Student: The target is a PilZ domain-containing protein from Halobacillus.

Target sequence: MRYKRHETLRYKFKDPLPASFKIIKIDDHAVDTTQGHGHIINMSPGGLRLAINLKLPAKQKVQLFVETTILNHSLHFISDVVWTKPVGSTQHYGLIFIDDHHEEIMKILKEYHKKQQSNFLLG

Starting nanobody: QVQLQESGGGLVQAGGSLRLSCAASGNIDSFYIMGWYRQAPGKEREFVASILGDVITIYADSVKGRFTISRDNAKNTVYLQMNSLKPEDTAVYYCAVSDYLDPLSPGAQTYWGQGTQVTVSS

Predicted structure:
Amino acid sequence: MRYKRHETLRYKFKDPLPASFKIIKIDDHAVDTTQGHGHIINMSPGGLRLAINLKLPAKQKVQLFVETTILNHSLHFISDVVWTKPVGSTQHYGLIFIDDHHEEIMKILKEYHKKQQSNFLLG
Amino acid sequence: QVQLQESGGGLVQAGGSLRLSCAASGNIDSFYIMGWYRQAPGKEREFVASILGDVITIYADSVKGRFTISRDNAKNTVYLQMNSLKPEDTAVYYCAVSDYLDPLSPGAQTYWGQGTQVTVSS
Repeated sequence: MRYKRHETLRYKFKDPLPASFKIIKIDDHAVDTTQGHGHIINMSPGGLRLAINLKLPAKQKVQLFVETTILNHSLHFISDVVWTKPVGSTQHYGLIFIDDHHEEIMKILKEYHKKQQSNFLLG
Repeated sequence: QVQLQESGGGLVQAGGSLRLSCAASGNIDSFYIMGWYRQAPGKEREFVASILGDVITIYADSVKGRFTISRDNAKNTVYLQMNSLKPEDTAVYYCAVSDYLDPLSPGAQTYWGQGTQVTVSS
């Protein structure tokens, strides 16, 4: 009997998470930029949706380094931008992680969900 | 249809400072990337610095720590503060606006200023 990871969890945050980012690659060229800021709308073990007030170059391949904190755990992601969508006055970006964070993210998101349920009952 | 007006170039001794300005006019709303390039005699035009909005900046390695790009979105003006100038910084400096960020290959939809001469004497 084999156990398979059957499900990809995508967690939508009730209060979008603060995040910071840098552009680290454009097309095939490494770059070193200053830091931008935004919010994570949802996250899965393989990617996230980032909301920012900045238009990234739409005709180019863009790679982002993204940082956030969940339950006092610092998380860092190297990600490719795979889609963009205007939402009101902001831009939402779909990111796919290049490095493997699956188990770490699964554990943290499950713990976060449990804490949200506990805080709801207390609040 | 975008027009760019550079100013602030001149002659300065090595170790000195200059501040370049570039005012953009016309329909600039879709050109949210502003930057500076330079061209020395007999060389190809090279990237110096860019700014996305007024937040994300990128610099060529040869100018990091010495040059600072900034932008006043209300005036559609980009600035280049050049400190610790060296003779190798001598070039014509060009302002650029674009929706394309490529330090090695400016996009086809880039608008260019006419350039301002910077000369650094030893």

Tutor: None of these binders has been made or tested; all structures and binding effects are predictions.

Student: With the starting nanobody as the reference, what do Tyr32Phe and Gly53Ser do?

Tutor: They give a poorer predicted binder. In CDR1, Tyr32 lies against target Lys55 and hydrogen-bonds to the backbone of target Leu56, while Gly53 in CDR2 grazes target Leu54. The variant has no reliable pose. Losing the tyrosine hydroxyl may matter, but so may adding a side chain at 53.

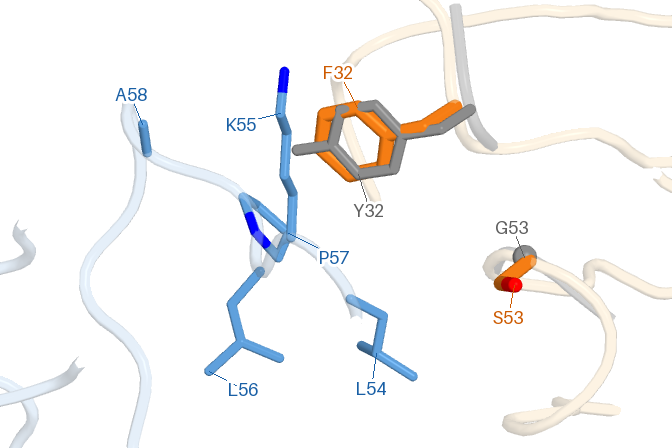
Tyr32Phe and Gly53Ser, with old side chains in gray, new ones in orange, and target residues Leu54 through Ala58 in blue. In every panel, a dashed line is a polar contact in that particular model; the description keeps to bonds found in a majority of the models.

Student: What about Leu52Tyr with Asp102Tyr?

Tutor: That variant is a much poorer predicted binder. In the reference, Leu52 of CDR2 rests on target Leu54, and Asp102 of CDR3 only brushes target Gln60. The rings may be too bulky, but there is no dependable pose to confirm that.

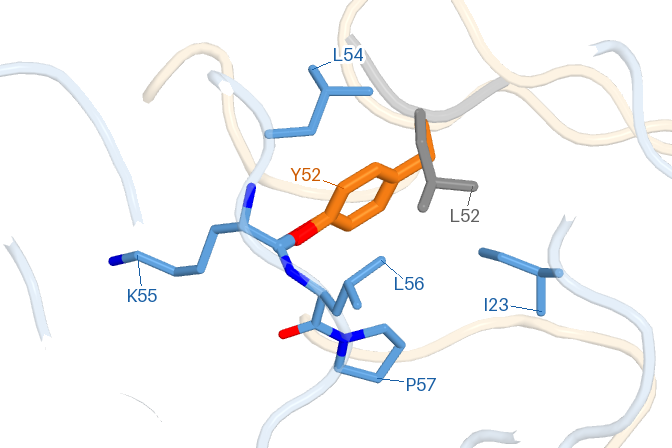
Leu52Tyr with target Ile23 and Leu54 through Pro57.

Student: And Ile33Thr with Tyr100Ser?

Tutor: This is a better predicted binder and becomes the reference. Tyr100 leans on target Gln60, whereas serine hydrogen-bonds to it, which may suit that polar amide better. Position 33 gives up a faint contact with target Pro57. Elsewhere, binder Asp102 gains packing and a hydrogen bond with target His29, while Tyr32 loses its hydrogen bond and Ile58 leaves target Val31. Neither edit can be credited alone.

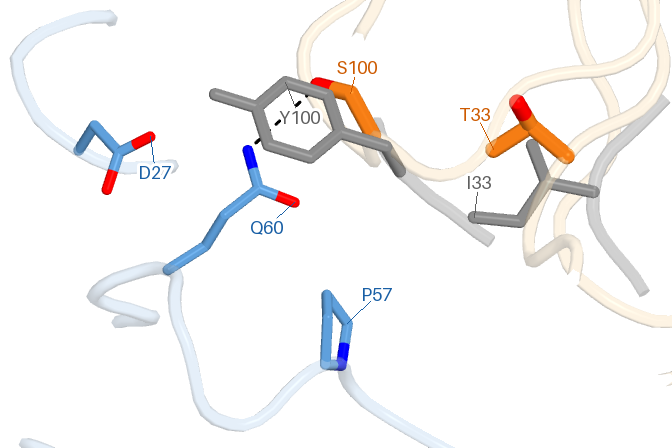
Tyr100Ser and Ile33Thr with target Asp27, Pro57 and Gln60.

Student: How do Thr57Arg, Asp99Lys and Asp102Leu fare?

Tutor: Together they make a better predicted binder, and all three carry forward. Asp102 sits near the like charge of target Asp27. Leucine removes that charge and nestles against target Ile26 and His29, plausibly outweighing the lost hydrogen bond to His29. Arg57 loses threonine's side-chain hydrogen bond to target Thr34 but keeps the backbone ones. Lys99 forfeits a salt bridge to target Lys59 and makes little contact. The leucine is an appealing explanation, though it is not isolated.

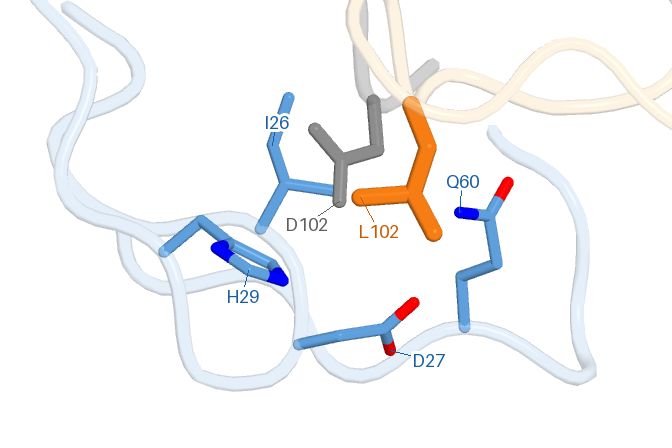
Asp102Leu with target Ile26, Asp27, His29 and Gln60.

Student: What happens with Ile58Ala and Ser100Leu?

Tutor: The result is a far poorer predicted binder. Alanine shortens the side chain that rests on target Thr33, and leucine lacks the hydroxyl that bonds to target Gln60. Either could hurt, but the variant cannot be placed with confidence.

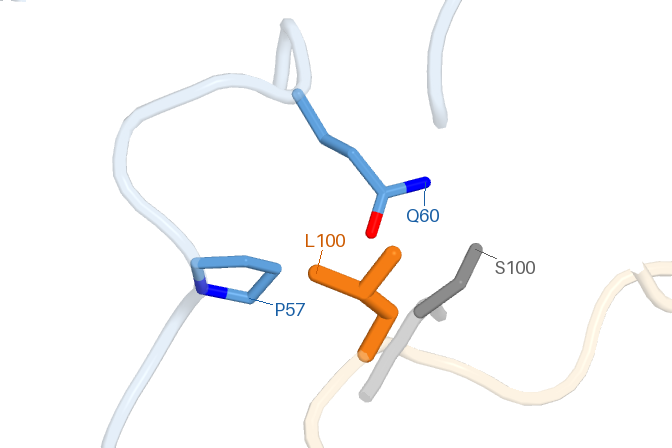
Ser100Leu laid onto the reference's pose, with target Pro57 and Gln60.

Student: And Tyr32His, Arg57Glu and Lys99Val?

Tutor: These also yield a much poorer predicted binder. Tyr32 covers target Lys55, Leu56 and Pro57, while histidine finds no lasting contact. Glu57 keeps the backbone bonds to target Thr34 and adds packing there, and Val99 stays peripheral. Binder Val55 stops packing against target Leu54, as does Leu101 against target Gln60. Losing the tyrosine is a likely contributor.

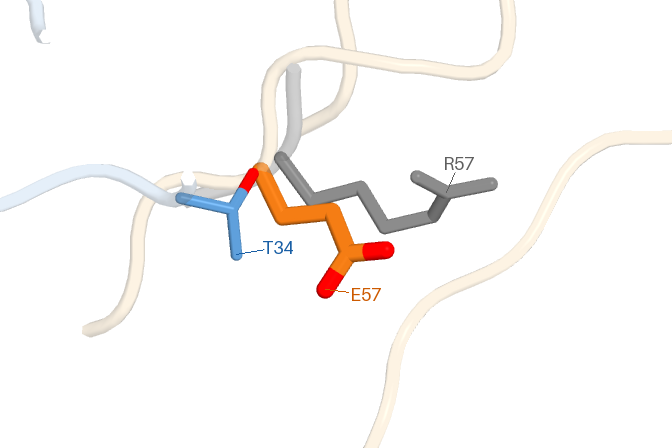
Arg57Glu with target Thr34.

Student: What comes of Ser100Ala with Leu101Phe?

Tutor: A poorer predicted binder. Alanine loses the hydrogen bond to target Gln60. Phe101 still meets target Ile26 and Pro57, but loses leucine's packing against target Leu56 and Gln60, along with its backbone bond to Gln60. The loop's looser hold on that glutamine may be the cause.

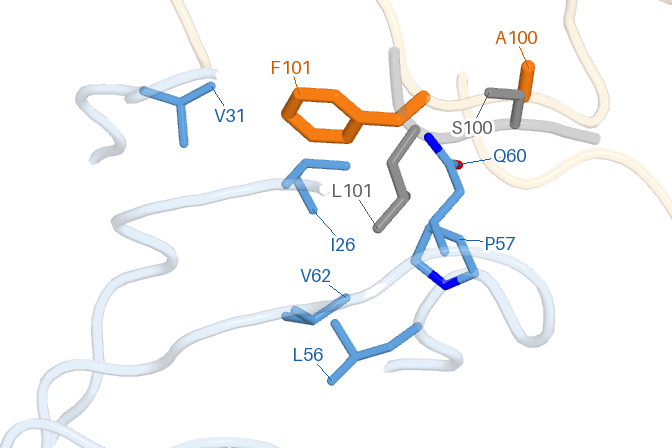
Leu101Phe and Ser100Ala with target Ile26, Leu56, Pro57 and Gln60.

Student: How about Gly53Asn and Ser100Thr?

Tutor: Compared with the reference, this is a poorer predicted binder. The new asparagine settles against target Leu54, and binder Leu104 reaches target His29. Threonine, despite its hydroxyl, touches target Gln60 without hydrogen-bonding to it. The added packing may not make up for that bond.

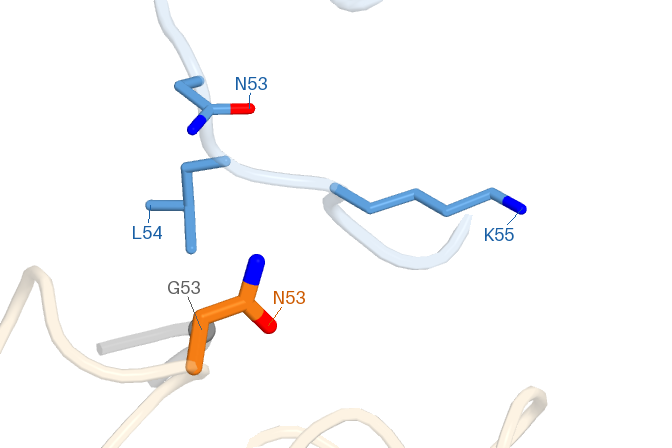
Binder Gly53Asn with target Asn53, Leu54 and Lys55.

Student: And Ser100Thr paired with Ile58His?

Tutor: That pairing is a far poorer predicted binder. Thr100 again misses the hydrogen bond. His58 leaves target Thr33 and only skims target Asp32, while binder Ile56 loses target Ile23 and Leu54. The larger drop suggests that Ile58 helps seat CDR2.

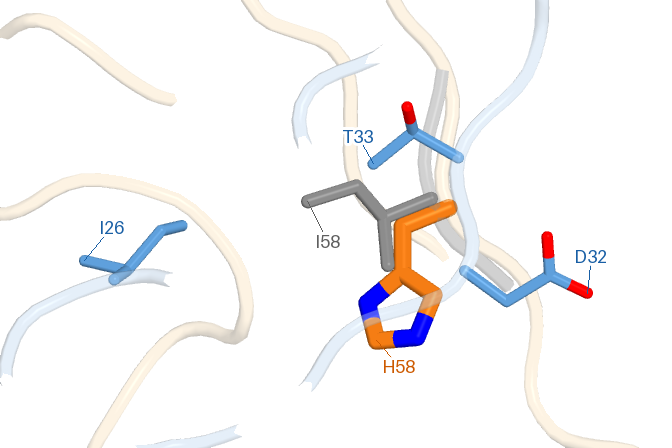
Ile58His with target Ile26, Asp32 and Thr33.

Student: What do Tyr32Ala and Arg57Tyr do?

Tutor: They produce a much poorer predicted binder. Ala32 keeps just a trace of contact with target Pro57. Tyr57 preserves the backbone bonds to target Thr34 and leans on it, but binder Val55, Ile56 and Leu102 each lose a hydrophobic partner. The ring at 32 may help brace the wider interface, though an effect from 57 cannot be excluded.

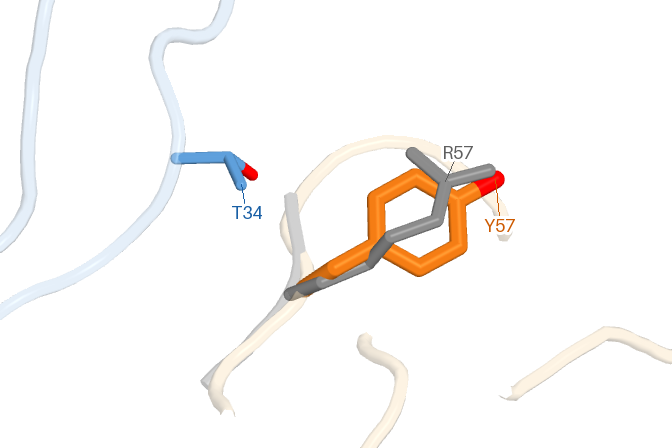
Arg57Tyr with target Thr34.

Student: What about Lys99Asp with Gly107Asp?

Tutor: It is a comparable predicted binder, so the reference stays. Lys99 hardly reaches the target, and Gly107 makes no consistent contact. Both aspartates graze target Lys59 without forming a salt bridge, which fits positions at the rim.

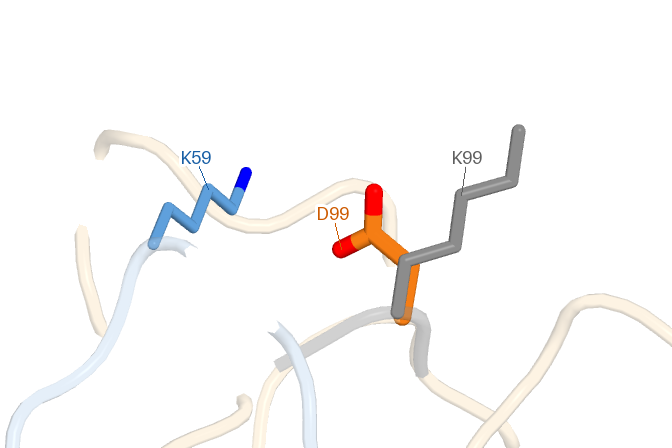
Lys99Asp with target Lys59.

Student: And Ile56Phe, Ser100Tyr and Leu102Gln?

Tutor: A far poorer predicted binder results. Phe56 keeps isoleucine's contacts with target Phe21, Ile23, Thr33 and Leu54, and adds target Lys22. However, Tyr100 trades the hydrogen bond to target Gln60 for packing, and polar Gln102 lets go of target Ile26 and His29. The contacts point toward CDR3, without showing that phenylalanine is harmless.

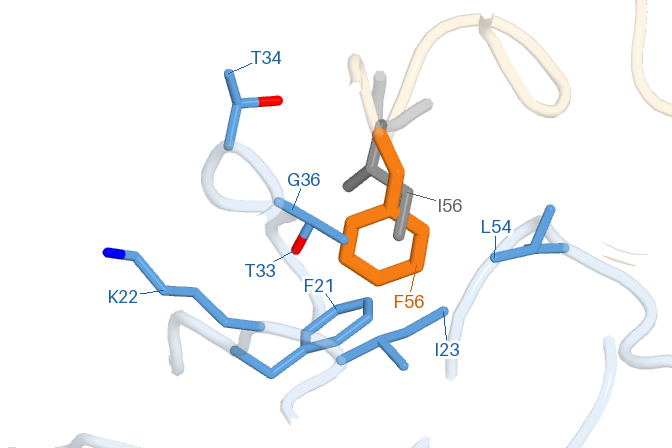
Ile56Phe with target Phe21, Lys22, Ile23, Thr33 and Leu54.

Student: How do Ile56Val, Ile58Thr and Leu102Ala fare?

Tutor: They too make a much poorer predicted binder. All three shrink hydrophobic side chains: Ile56 on the patch around target Phe21, Ile58 on target Thr33, and Leu102 on target Ile26 and His29. No trustworthy pose emerges, perhaps because too little nonpolar surface remains to bury.

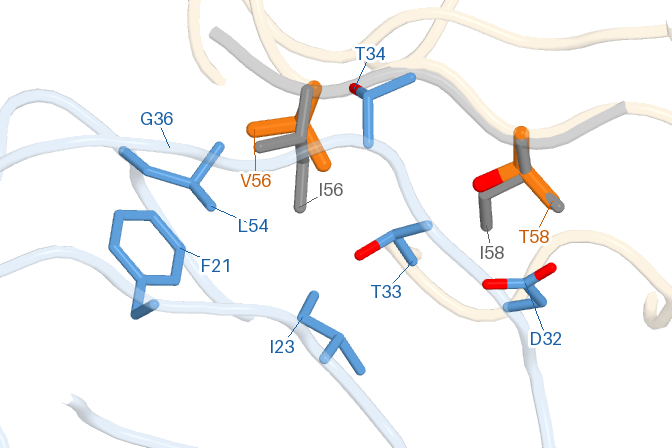
Ile56Val and Ile58Thr laid onto the reference's pose, with target Phe21, Ile23, Thr33 and Leu54.

Student: What happens with Phe31Ile and Arg57Ser?

Tutor: This variant is a better predicted binder and takes over as the reference. Neither residue at 31 holds a contact with the target, and Ser57 makes the same backbone bonds to target Thr34 as arginine. The contacts do not explain the gain.

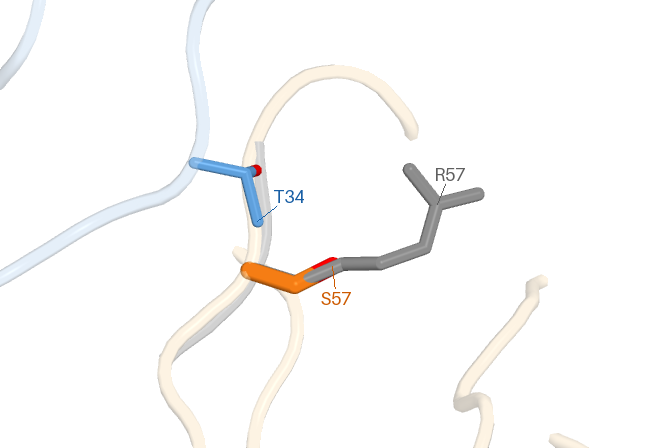
Arg57Ser with target Thr34.

Student: And Ile58Val, Lys99Asp and Leu102Asn?

Tutor: Against the new reference, that is a far poorer predicted binder. Val58 still rests on target Thr33, and position 99 remains marginal. The clearest loss is at 102, where asparagine gives up target Ile26 and His29, plausibly because a polar amide suits that surface poorly.

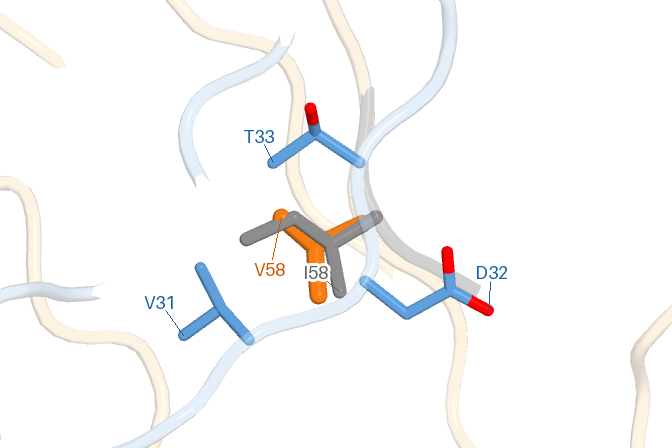
Ile58Val with target Val31, Asp32 and Thr33.

Student: What about just Ile58Val and Leu102Asn?

Tutor: It is still a poorer predicted binder, though by less. Val58 keeps target Thr33, while Asn102 merely brushes target His29 and Gln60. The comparison suggests that Lys99Asp is costly here, despite seeming neutral alongside Gly107Asp. Its faint contacts do not show why.

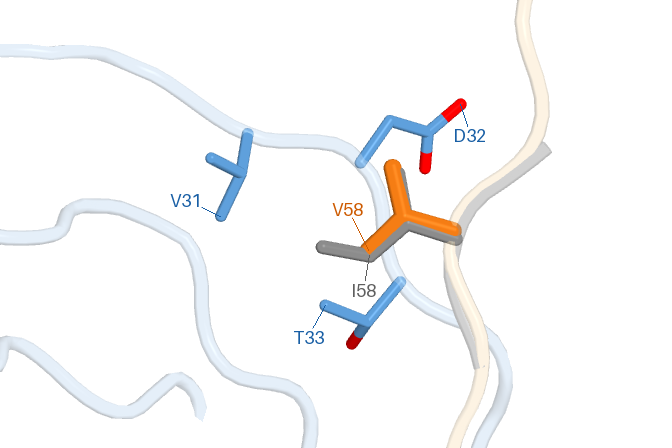
Ile58Val with the target segment Val31 through Thr33.

Student: What do Val55Met and Leu101Ile give?

Tutor: They give a poorer predicted binder. Met55 keeps target Phe21 but swaps target Leu54 for Gly36, and binder Ile56 loses Leu54 as well. Ile101 retains target Ile26, Pro57 and the backbone bond to Gln60, but no longer packs against that glutamine. Shape seems to matter even among hydrophobic residues.

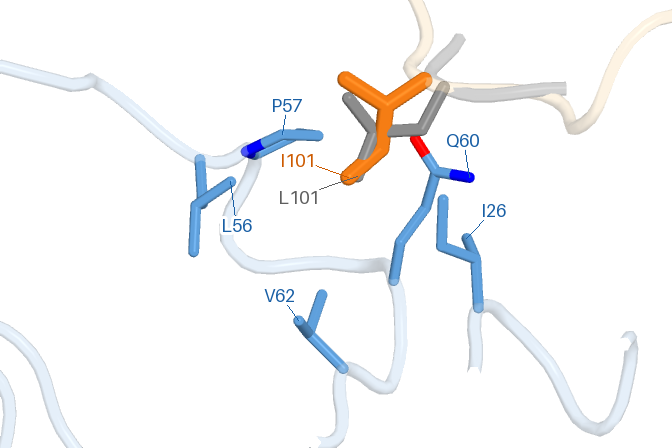
Leu101Ile with target Ile26, Leu56, Pro57, Gln60 and Val62.

Student: And Lys99Asp, Ser100Tyr and Leu102Asp?

Tutor: Restoring those starting residues makes a poorer predicted binder. Asp99 scarcely meets the target, Tyr100 contacts target Gln60 without serine's hydrogen bond, and Asp102 loses the packing against target Ile26 and His29. Returning a negative charge to the neighborhood of target Asp27 may also hurt.

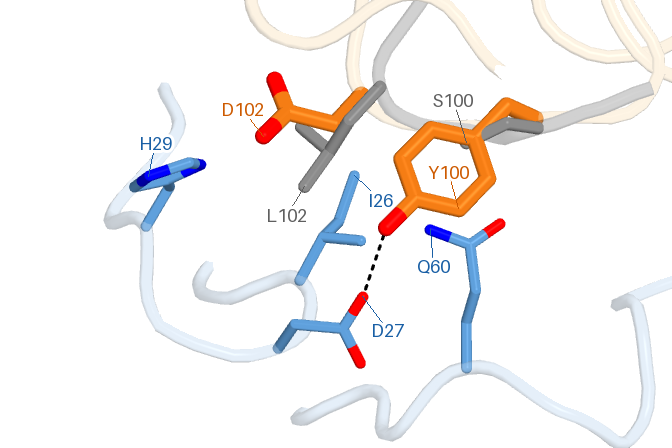
Leu102Asp and Ser100Tyr with target Ile26, Asp27, His29 and Gln60.

Student: Which design is best overall?

Tutor: The current reference, a far better predicted binder than the start, with a confidently modelled interface. Its net edits are Phe31Ile, Ile33Thr, Thr57Ser, Asp99Lys, Tyr100Ser and Asp102Leu.

Final sequence: QVQLQESGGGLVQAGGSLRLSCAASGNIDSIYTMGWYRQAPGKEREFVASILGDVISIYADSVKGRFTISRDNAKNTVYLQMNSLKPEDTAVYYCAVSKSLLPLSPGAQTYWGQGTQVTVSS

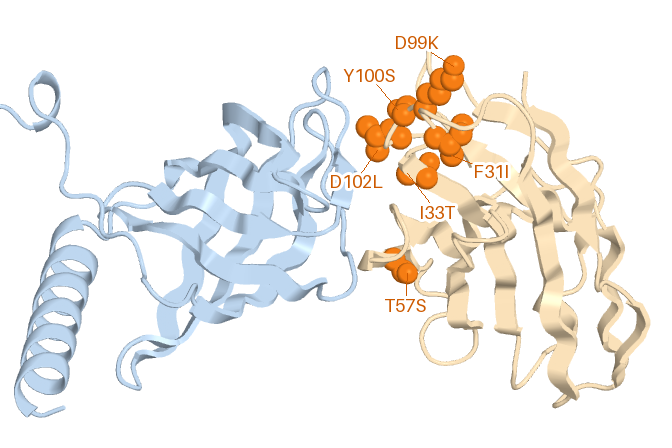
The final complex, with the target in pale blue, the binder in pale orange, and side chains that differ from the start as orange spheres.

Student: So what does this target want from a binder?

Tutor: In CDR3, the predictions favor serine at 100 to hydrogen-bond with target Gln60, leucine at 101 against target Ile26, Pro57 and Gln60, and leucine at 102 against target Ile26 and His29. In CDR1, they favor Tyr32 across target Lys55 through Pro57.

In CDR2, they favor branched hydrophobic side chains: Val55 and Ile56 on the patch around target Phe21 and Leu54, and Ile58 on target Thr33. Position 57 holds target Thr34 through its backbone, so a small serine suffices. Nearby, binder Tyr59 also rests on Thr34, and framework Lys64 forms a salt bridge with target Asp32.

The predictions argue against replacing Tyr32, losing the hydrogen bond at 100, putting small or polar residues at 102, and trimming or reshaping the hydrophobic contacts. Because the edits come in groups, each single-position preference remains an inference.